# Reshaping an antibody Fv against a heavy-metal-associated domain

The target, a heavy-metal-associated domain-containing protein from Candidatus Scalindua sp.: MLKQKNITVEITGMSCASCAQKIESAIGNAEGVSESIVNFATRKATVTGSVSAEEIHKIIEDLSYSVVKDEALAVSEESSSPS

The starting Fv: VH: QVQLQESGPGLVKPSETLSLTCTVSGGSISSSNYAWGWIRQPPGKGLEWIGSIDSSGITFYNPSLKSRVTISVDTSKNQFSLKMNSMTAADTAVYYCARGHLYYGSYGRLYPKSRLPYWGQGTLVTVSS VL: QSALTQPPSVSGAPGQRVAISCTGSSAYDVAGMLIHWYQQLPRTAPKLLIYGDSRRPSGVPDRFSGSQSGTSASLVITGLQPEDEADYFCQSHDYSLNALVFGTGTKVTVL

Structure prediction before any mutation:
């Protein structure tokens, strides 16, 4: 059982705002995710939950987008999701 | 193992109110991040989402039905319920309850998860004089 | 009722490939939507078959696959078997209405 985490991932291949919304939904539909925000302008996904970065990468890649480098794993905090 | 079971009358007269209850077992309806939904299917036809509710009472309704529908939750009985007013023959359908999750998205918006991995068996409701 | 349109029926002989399309109106362009697929055997509740356009839940055979291209999503069944005879529904979420939407449904007949 994983603790709540905040994970940020940079995504390539998003050409429009609807792409960002689709990725946001796909991550948000994953088990253990409580918050999923994908910003088209910054090309970043911010994810809160007990999900791993590897699972987030796979979700993004299954939609035919790419994650910037395999070092996109950024575990910054163990607190409950605020936002 | 979460299980969902619909209960209620199988026959409703036109213009009357349908009242259905979904009983949840093998898990708690009080757990946060779940959306508890109602879906219906007229015989031989497609699926129509009616609405969903979370354990705190936040509701999500199909806009085409919202004027007639009330969904409520009773955490002490581990149940959630559907009331649909002004029933007509067009409302004859199998009614399913289902569980999804919630997540917060952009702009602080709360979304019911679109995939529905857990469904009840369904209960046929016939509207007939 | 549904902004997601499917052919009413498709058929194939055992072992063949069938494909089911799911297309939206201009307001429901599937290119921006996350599509899920359900199988409904006669007199049973729908069962999640494909989610997130192409992902299979544990226990779903790999002869079922999903994809999305342009304005259309597709469910493909290869190696068609008699037990695949069922109704199939695509489904997504309308973000502006915050509502779940189902496709019109497709009956698959195994000849």
């Amino acid at each position: 059982m994983l603790k709540q985490k905040n994970i940020t991932v940079e995504i390539t291949g998003m050409s429009c705002a609807s792409c960002a919304q689709k990725i946001e939904s796909a991550i948000g539909n994953a088990e253990g995710v409580s918050e999923s925000i994908v910003n088209f302008a910054t090309r970043k996904a911010t994810v809160t939950g007990s999900v791993s970065a590897e699972e987030i990468h796979k979700i993004i890649e299954d939609l035919s987008y790419s994650v910037v480098k395999d070092e996109a794993l950024a575990v910054s905090e163990e607190s409950s999701s605020p936002s | 193992q979460v299980q969902l079971q619909e209960s209620g009358p199988g026959l409703v007269k036109p213009s009357e109110t349908l009242s259905l209850t979904c009983t949840v077992s093998g898990g708690s309806i009080s757990s946060s991040n779940y959306a508890w939904g109602w879906i219906r299917q007229p015989p031989g036809k497609g699926l129509e989402w009616i609405g969903s509710i979370d354990s705190s009472g936040i509701t999500f309704y199909n806009p085409s039905l919202k004027s007639r529908v009330t969904i409520s939750v009773d955490t002490s009985k581990n149940q959630f319920s559907l009331k649909m007013n002004s029933m007509t023959a067009a409302d004859t359908a199998v009614y399913y309850c289902a569980r999804g999750h919630l997540y917060y998205g952009s702009y602080g918006r709360l979304y019911p998860k679109s995939r529905l991995p857990y469904w009840g068996q369904g209960t046929l409701v016939t509207v007939s004089s | 009722q549904s902004a997601l349109t499917q052919p009413p029926s498709v058929s194939g002989a055992p072992g063949q490939r069938v494909a089911i399309s799911c297309t939206g109106s201009s307001a429901y362009d599937v290119a921006g939507m996350l599509i899920h697929w359900y199988q409904q055997l006669p007199r049973t509740a729908p069962k999640l078959l494909i989610y997130g356009d192409s992902r299979r839940p544990s226990g779903v055979p790999d002869r079922f696959s999903g994809s999305q291209s342009g304005t259309s999503a597709s469910l493909v069944i290869t190696g068609l078997q008699p037990e695949d005879e069922a109704d199939y529904f695509c489904q997504s979420h309308d973000y502006s209405l915050n509502a779940l939407v189902f496709g019109t449904g497709t009956k698959v007949t195994v000849l």

The site centres on the target helix carrying Q21 to N29 and the neighbouring strand around S34 and S36. Heavy CDR-H3 pairs with that strand and hydrogen-bonds to E24 and N29. The light chain rests on the helix and makes salt bridges with K22 and D62.

Numbering runs sequentially along each chain. Binder residues are marked heavy or light, and unmarked residues are the target's. Nothing here is measured: the structures are computed, and each binding change is a model's estimate against the incumbent, the best design so far.

## Heavy H to N at position 101; light G to K at 32 and Y to F at 95

With these swaps, binding is expected to increase, and the variant becomes the incumbent. Light K32 in CDR-L1 packs against S18, which glycine only grazed. Light F95 in CDR-L3 keeps tyrosine's packing on Q21 and S25, while heavy 101 in CDR-H3 loses a faint contact with E31. The credit cannot be divided.

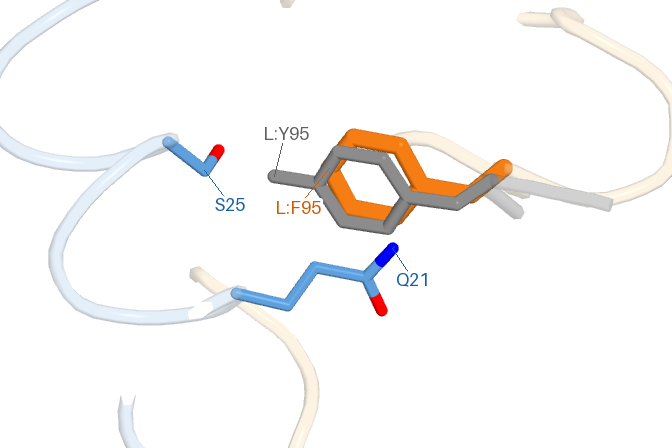
Light Y to F at 95 beside Q21 and S25, with the old side chain gray, the new orange and target residues blue. These views use one predicted model apiece and draw its polar contacts as dashes; the text follows the consensus of the predictions, so the two can differ.

## Heavy N to H at position 101 and L to G at 102; light F to Y at 95

The predicted verdict is much weaker binding. The restored light Y95 adds a hydrogen bond to S25, but heavy K113 loses one to the V33 backbone. Heavy 102 only brushes V33 either way, so glycine may be loosening CDR-H3, though it is not tested alone.

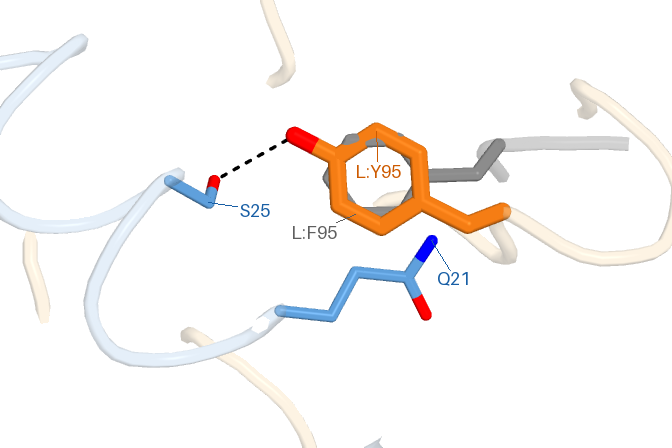
Light F to Y at 95, with Q21 and S25.

## Heavy Y to F at position 103, Y to L at 104 and S to P at 106

Should CDR-H3 carry these swaps, predicted affinity falls sharply. Heavy F103 adds packing on S36, and heavy L104 preserves the backbone pairing with S34 and S36. Heavy P106 packs on E24 and I37 but, lacking both hydroxyl and amide hydrogen, forfeits serine's bonds to E24, a plausible cost.

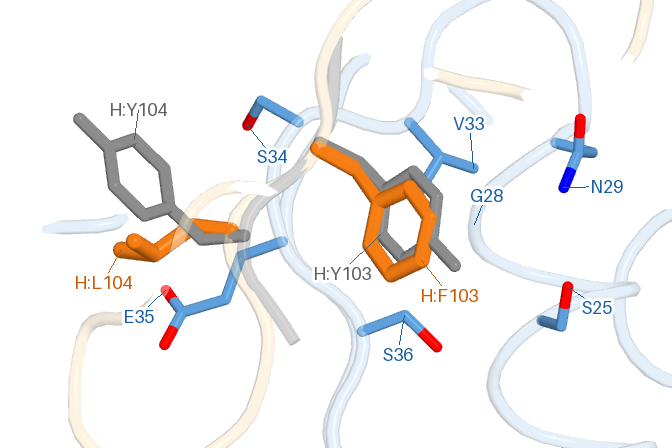
Heavy Y to F at 103 and Y to L at 104, near G28 and S34 to S36.

## Heavy G to S at position 105 and Y to K at 111

This CDR-H3 pair is predicted to be detrimental. Heavy S105 skims E24, S36 and I37 as glycine did, and heavy K111 gives up tyrosine's marginal contact with E24. Such small changes leave the decline unexplained.

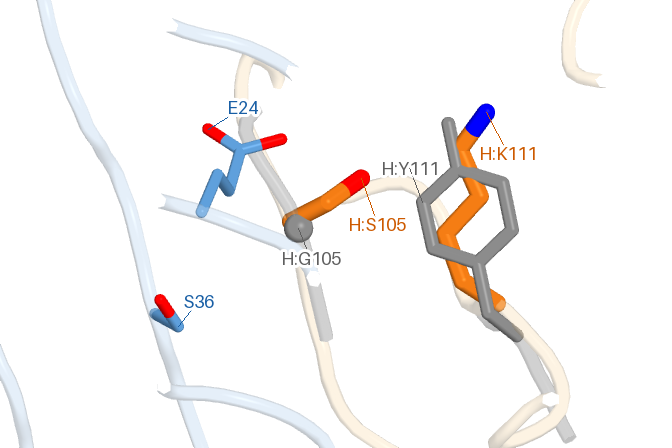
Heavy G to S at 105 and Y to K at 111, with E24 and S36.

## Heavy R to Y at position 115

This swap greatly weakens modelled affinity. Heavy R115 in CDR-H3 forms a salt bridge with E31, which neutral tyrosine cannot replace, and a main-chain bond to N29 also goes. Light L34 slips off N29 too. I suspect a flexible cation fits this helix end better than a ring.

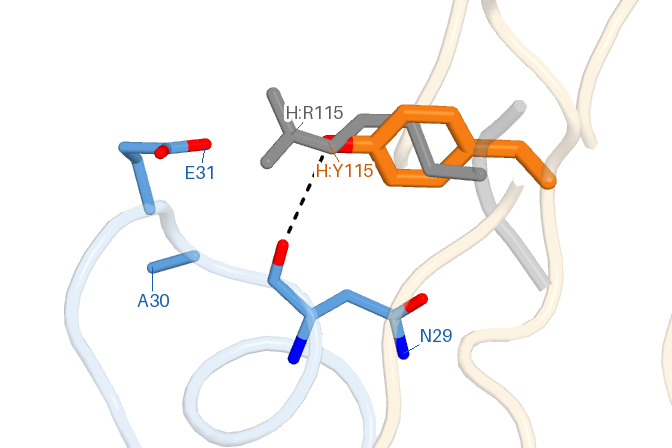
Heavy R to Y at 115, beside N29, A30 and E31.

## Heavy Y to R at position 103; light L to T at 34 and S to N at 54

These swaps make predicted binding far weaker. The complex cannot be placed reliably, so only the old contacts are informative: heavy Y103 lies on G28, light L34 in CDR-L1 on A26 and N29, and light S54 in CDR-L2 just reaches D62. Making two packing residues more polar together may be too much.

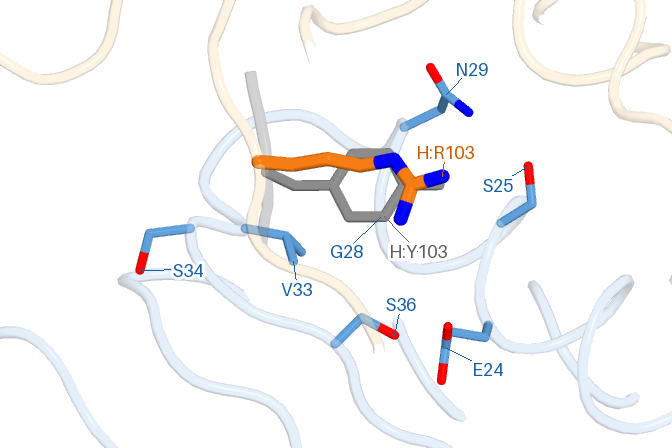
Heavy Y to R at 103, with target residues including G28 and N29.

## Heavy Y to F at position 103, Y to R at 104 and S to R at 114

Binding is expected to drop steeply with this CDR-H3 trio. Heavy F103 spreads onto S25 and S36, and heavy R104 keeps the strand pairing. However, heavy R114 loses serine's hydrogen bonds to N29, and light F95 leaves S25. Arginine may be too bulky at heavy 114.

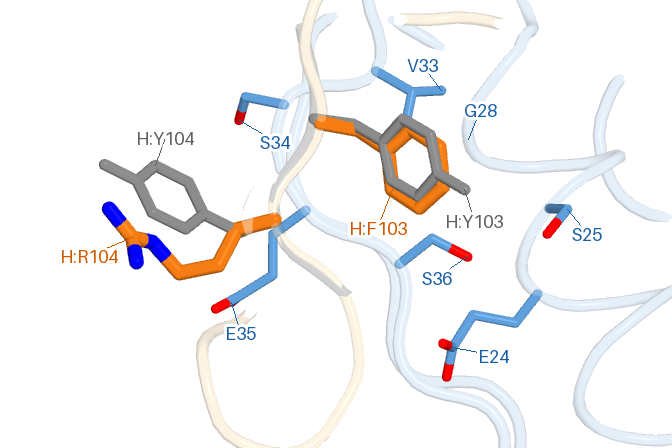
Heavy Y to F at 103 and Y to R at 104, near S25, G28 and S34 to S36.

## Heavy Y to K at position 104, Y to A at 111 and S to F at 114

The computed verdict here is weaker binding. Heavy K104 holds the strand as before, and heavy A111 loses a slight contact with E24. Heavy F114 barely reaches N29, so a large replacement for this serine again coincides with lost hydrogen bonds.

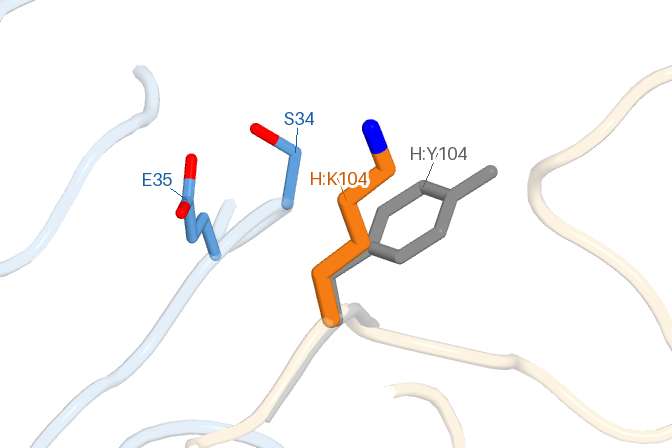
Heavy Y to K at 104, with S34 and E35.

## Heavy Y to R at position 104

With this swap alone, predicted affinity rises, and the variant becomes the incumbent. The backbone still pairs with S34 and S36, and the side chain still packs on E35. Positive charge near that glutamate may help, though no salt bridge appears. The earlier loss with this arginine therefore probably arises from its companion swaps.

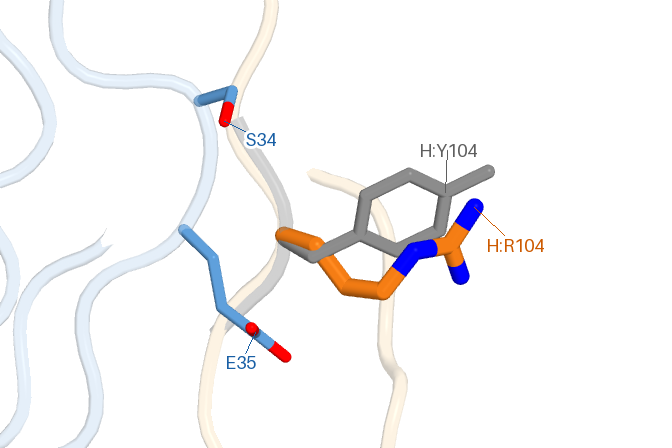
Heavy Y to R at 104, with S34 and E35.

## Heavy G to R at position 105

Applied to the new incumbent, this swap is predicted to hurt binding. Where glycine hardly touched, heavy R105 makes a salt bridge with E24 and a hydrogen bond to the Q21 backbone. Yet heavy S106 loses its backbone bond to E24, so in this loop arrangement the arginine may compete with its neighbour.

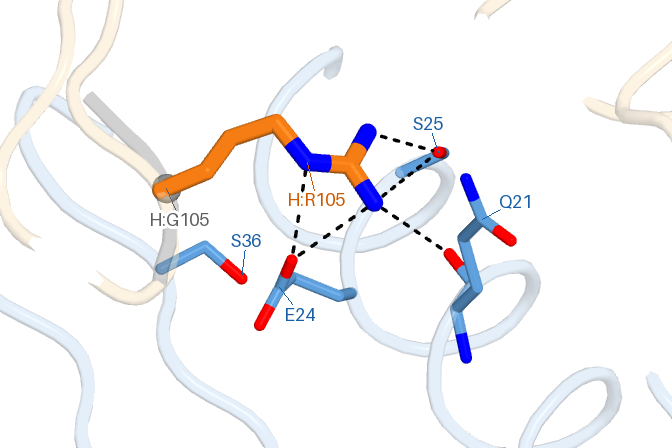
Heavy G to R at 105, with Q21, E24, S25 and S36.

## Heavy N to Q at position 33, R to N at 104 and G to A at 105

This combination lowers modelled affinity. The longer heavy Q33 in CDR-H1 packs on S34, heavy N104 keeps the pairing without the charge, and heavy A105 adds no firm contact. Heavy S106 again loses its backbone bond to E24, which may contribute.

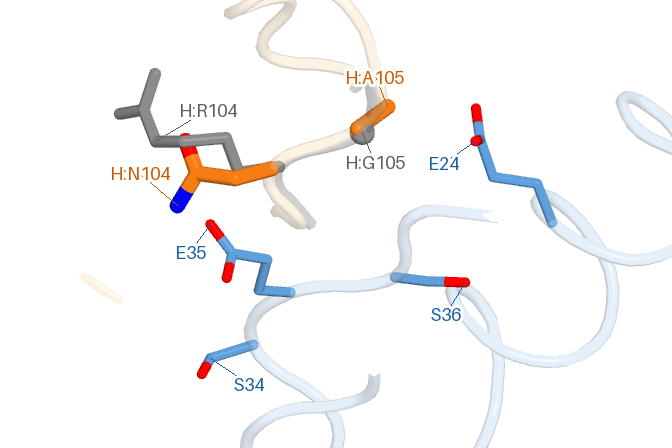
Heavy R to N at 104 and G to A at 105, with E24 and S34 to S36.

## Heavy G to Y at position 105 and S to K at 106; light H to Q at 36

These swaps make computed binding much weaker, and no dependable pose emerges. Light H36 in CDR-L1 only grazed N29, whereas heavy S106 bonded to E24. Replacing that serine while enlarging its neighbour could disrupt the loop's fit.

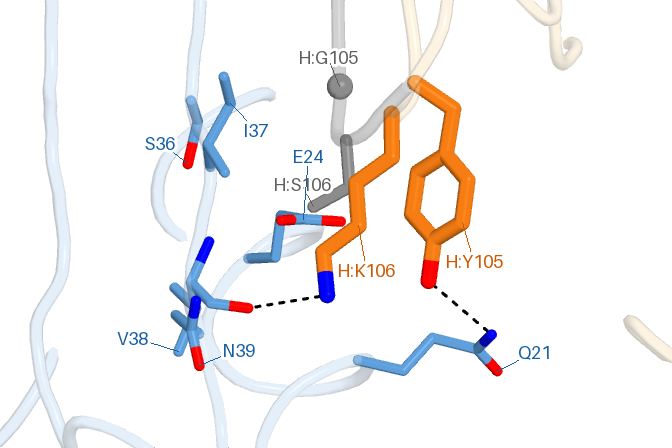
Heavy G to Y at 105 and S to K at 106, near E24, S36 and I37.

## Heavy Y to F at position 103

With this swap alone, binding is expected to decrease. The ring still lies on G28, and light L34 gains packing on S25. The hydroxyl seems to matter, although no contact shows why.

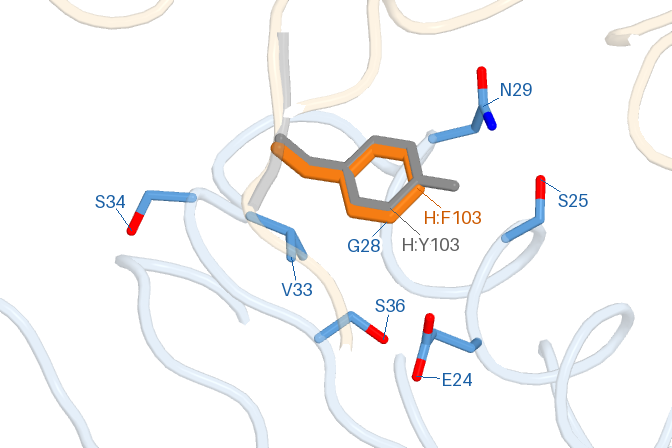
Heavy Y to F at 103, with G28 and surrounding target residues.

## Heavy R to Y at position 104 and G to R at 105

The predicted verdict is improved binding, and this variant becomes the incumbent. CDR-H3 shifts register by one residue: heavy Y104 takes over G28 from heavy Y103, and heavy R105 now pairs with S34 and S36. Heavy S106 trades its backbone bond to E24 for a bond to the S36 backbone, and heavy Y107 packs on E24 and I37. Heavy R115 loses a main-chain bond to N29.

The shift recreates the previous incumbent's tyrosine and arginine pair one position along. That may explain why heavy R105 is favoured after tyrosine but not after arginine.

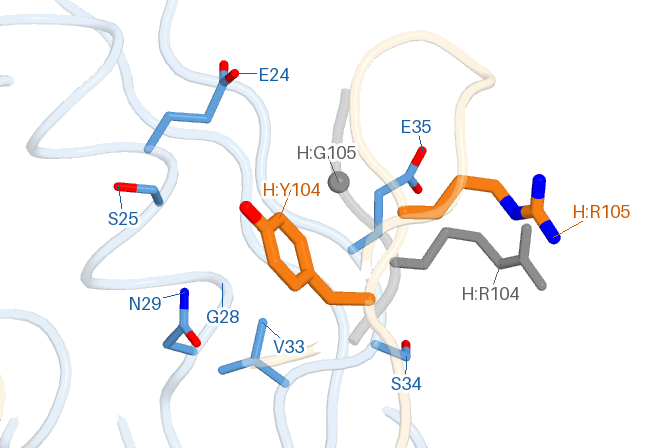
Heavy R to Y at 104 and G to R at 105 near G28, S34 and E35, with the old binder laid onto the new pose.

## Heavy R to K at position 115; light G to P at 52 and S to T at 54

With these swaps, predicted affinity holds about steady, and the incumbent stays. Heavy K115 exchanges a bond to the N29 backbone for a salt bridge with E31, while heavy S114 loses a bond to N29. The CDR-L2 swaps shed faint contacts with L63 and D62, and light L34 gains packing on K22 and S25. Gains and losses may cancel.

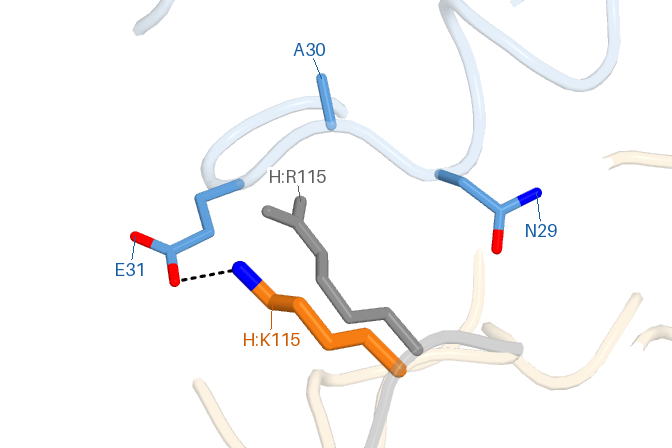
Heavy R to K at 115, beside N29, A30 and E31.

## Heavy L to P at position 110

This swap is predicted to be strongly detrimental. Neither side chain steadily touches the target, yet CDR-H3 slips back to its old register, with heavy Y103 on G28 and heavy Y104 on the strand. Proline's restricted backbone probably disfavours the shifted loop.

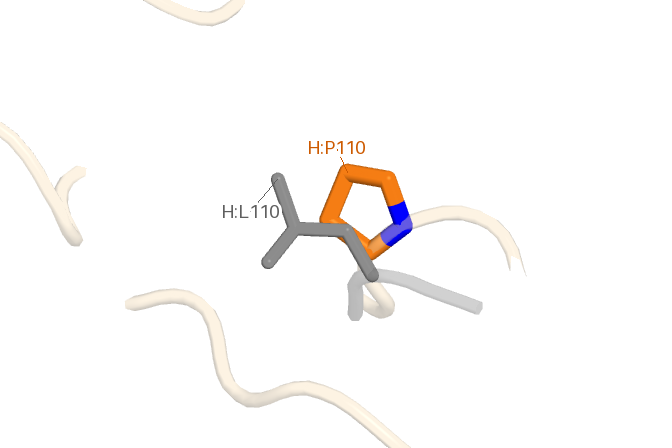
Heavy L to P at 110, with no target residue close enough to draw.

## Light V to T at position 30

This swap leaves modelled affinity about as it is and is not kept. Valine in CDR-L1 only brushes K22, and the similarly shaped threonine makes no lasting contact, so little seems at stake.

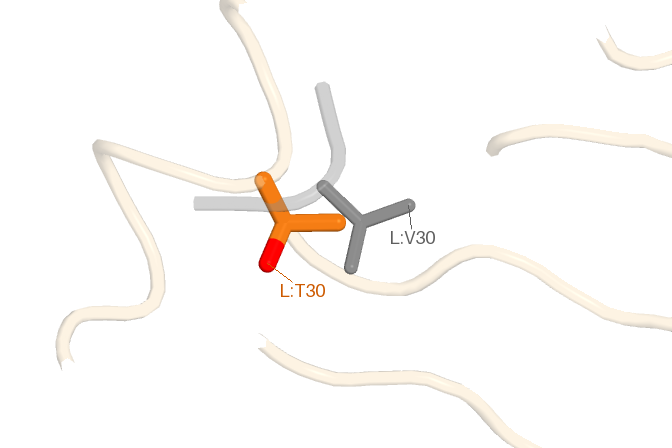
Light V to T at 30, with no target residue close enough to draw.

## Heavy N to G at position 101 and R to Y at 105; light K to F at 32

These swaps make little predicted difference and are not kept. Heavy G101 loses the packing on E31 that asparagine makes in this pose. Heavy Y105 keeps the backbone pairing and packs on E35, while light F32 extends from S18 to C16 and C19. More contact need not mean stronger predicted binding.

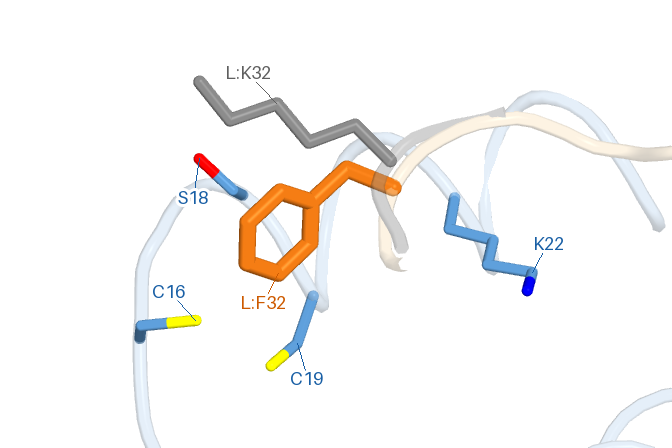
Light K to F at 32, with C16, S18, C19 and K22.

## The final design

The best design overall is the register-shifted variant: VH: QVQLQESGPGLVKPSETLSLTCTVSGGSISSSNYAWGWIRQPPGKGLEWIGSIDSSGITFYNPSLKSRVTISVDTSKNQFSLKMNSMTAADTAVYYCARGNLYYRSYGRLYPKSRLPYWGQGTLVTVSS VL: QSALTQPPSVSGAPGQRVAISCTGSSAYDVAKMLIHWYQQLPRTAPKLLIYGDSRRPSGVPDRFSGSQSGTSASLVITGLQPEDEADYFCQSHDFSLNALVFGTGTKVTVL

It differs from the start at heavy N101 and R105 and light K32 and F95, with heavy 104 back to tyrosine. Its predicted binding is far stronger than the start's, and its modelled interface is confident.

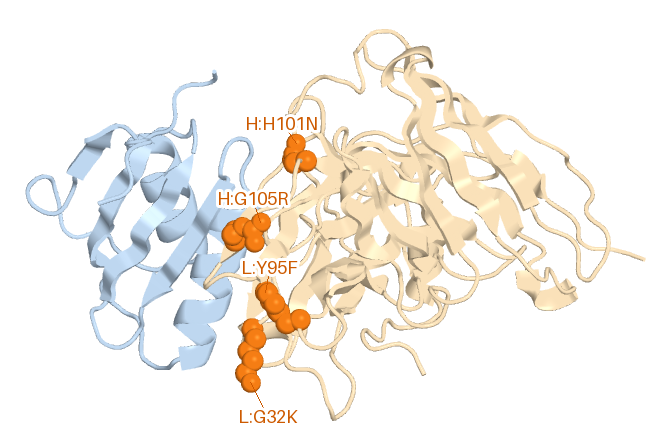
The final complex, target pale blue and binder pale orange, with side chains that differ from the start as orange spheres.

## What this target wants

The predictions favour a CDR-H3 that lays tyrosine on G28 and then pairs its backbone with S34 and S36, best achieved by heavy Y104 and R105. The pairing survives varied side chains, though arginine features in both gains there. Heavy S106 supplies a small donor for E24, and heavy Y107 covers E24 and I37.

At the helix end, the models favour heavy K113 bonding to the backbone of G28, A30 and V33, a small polar heavy S114 against N29, and a cation at heavy 115. In the light chain, L34 and F95 provide nonpolar cover for the helix. Light D53 and Q68 engage K22, and light R55 bridges E55 and D62, although these three are never varied.

The predictions argue against proline at heavy 110, tyrosine at heavy 115 and removing the tyrosine hydroxyl over G28. Bulky replacements at heavy 114 and any replacement of heavy S106 also look unfavourable, though they appear only in combinations. Each CDR-H3 swap is best judged with its neighbours, because the loop's register decides what a side chain meets.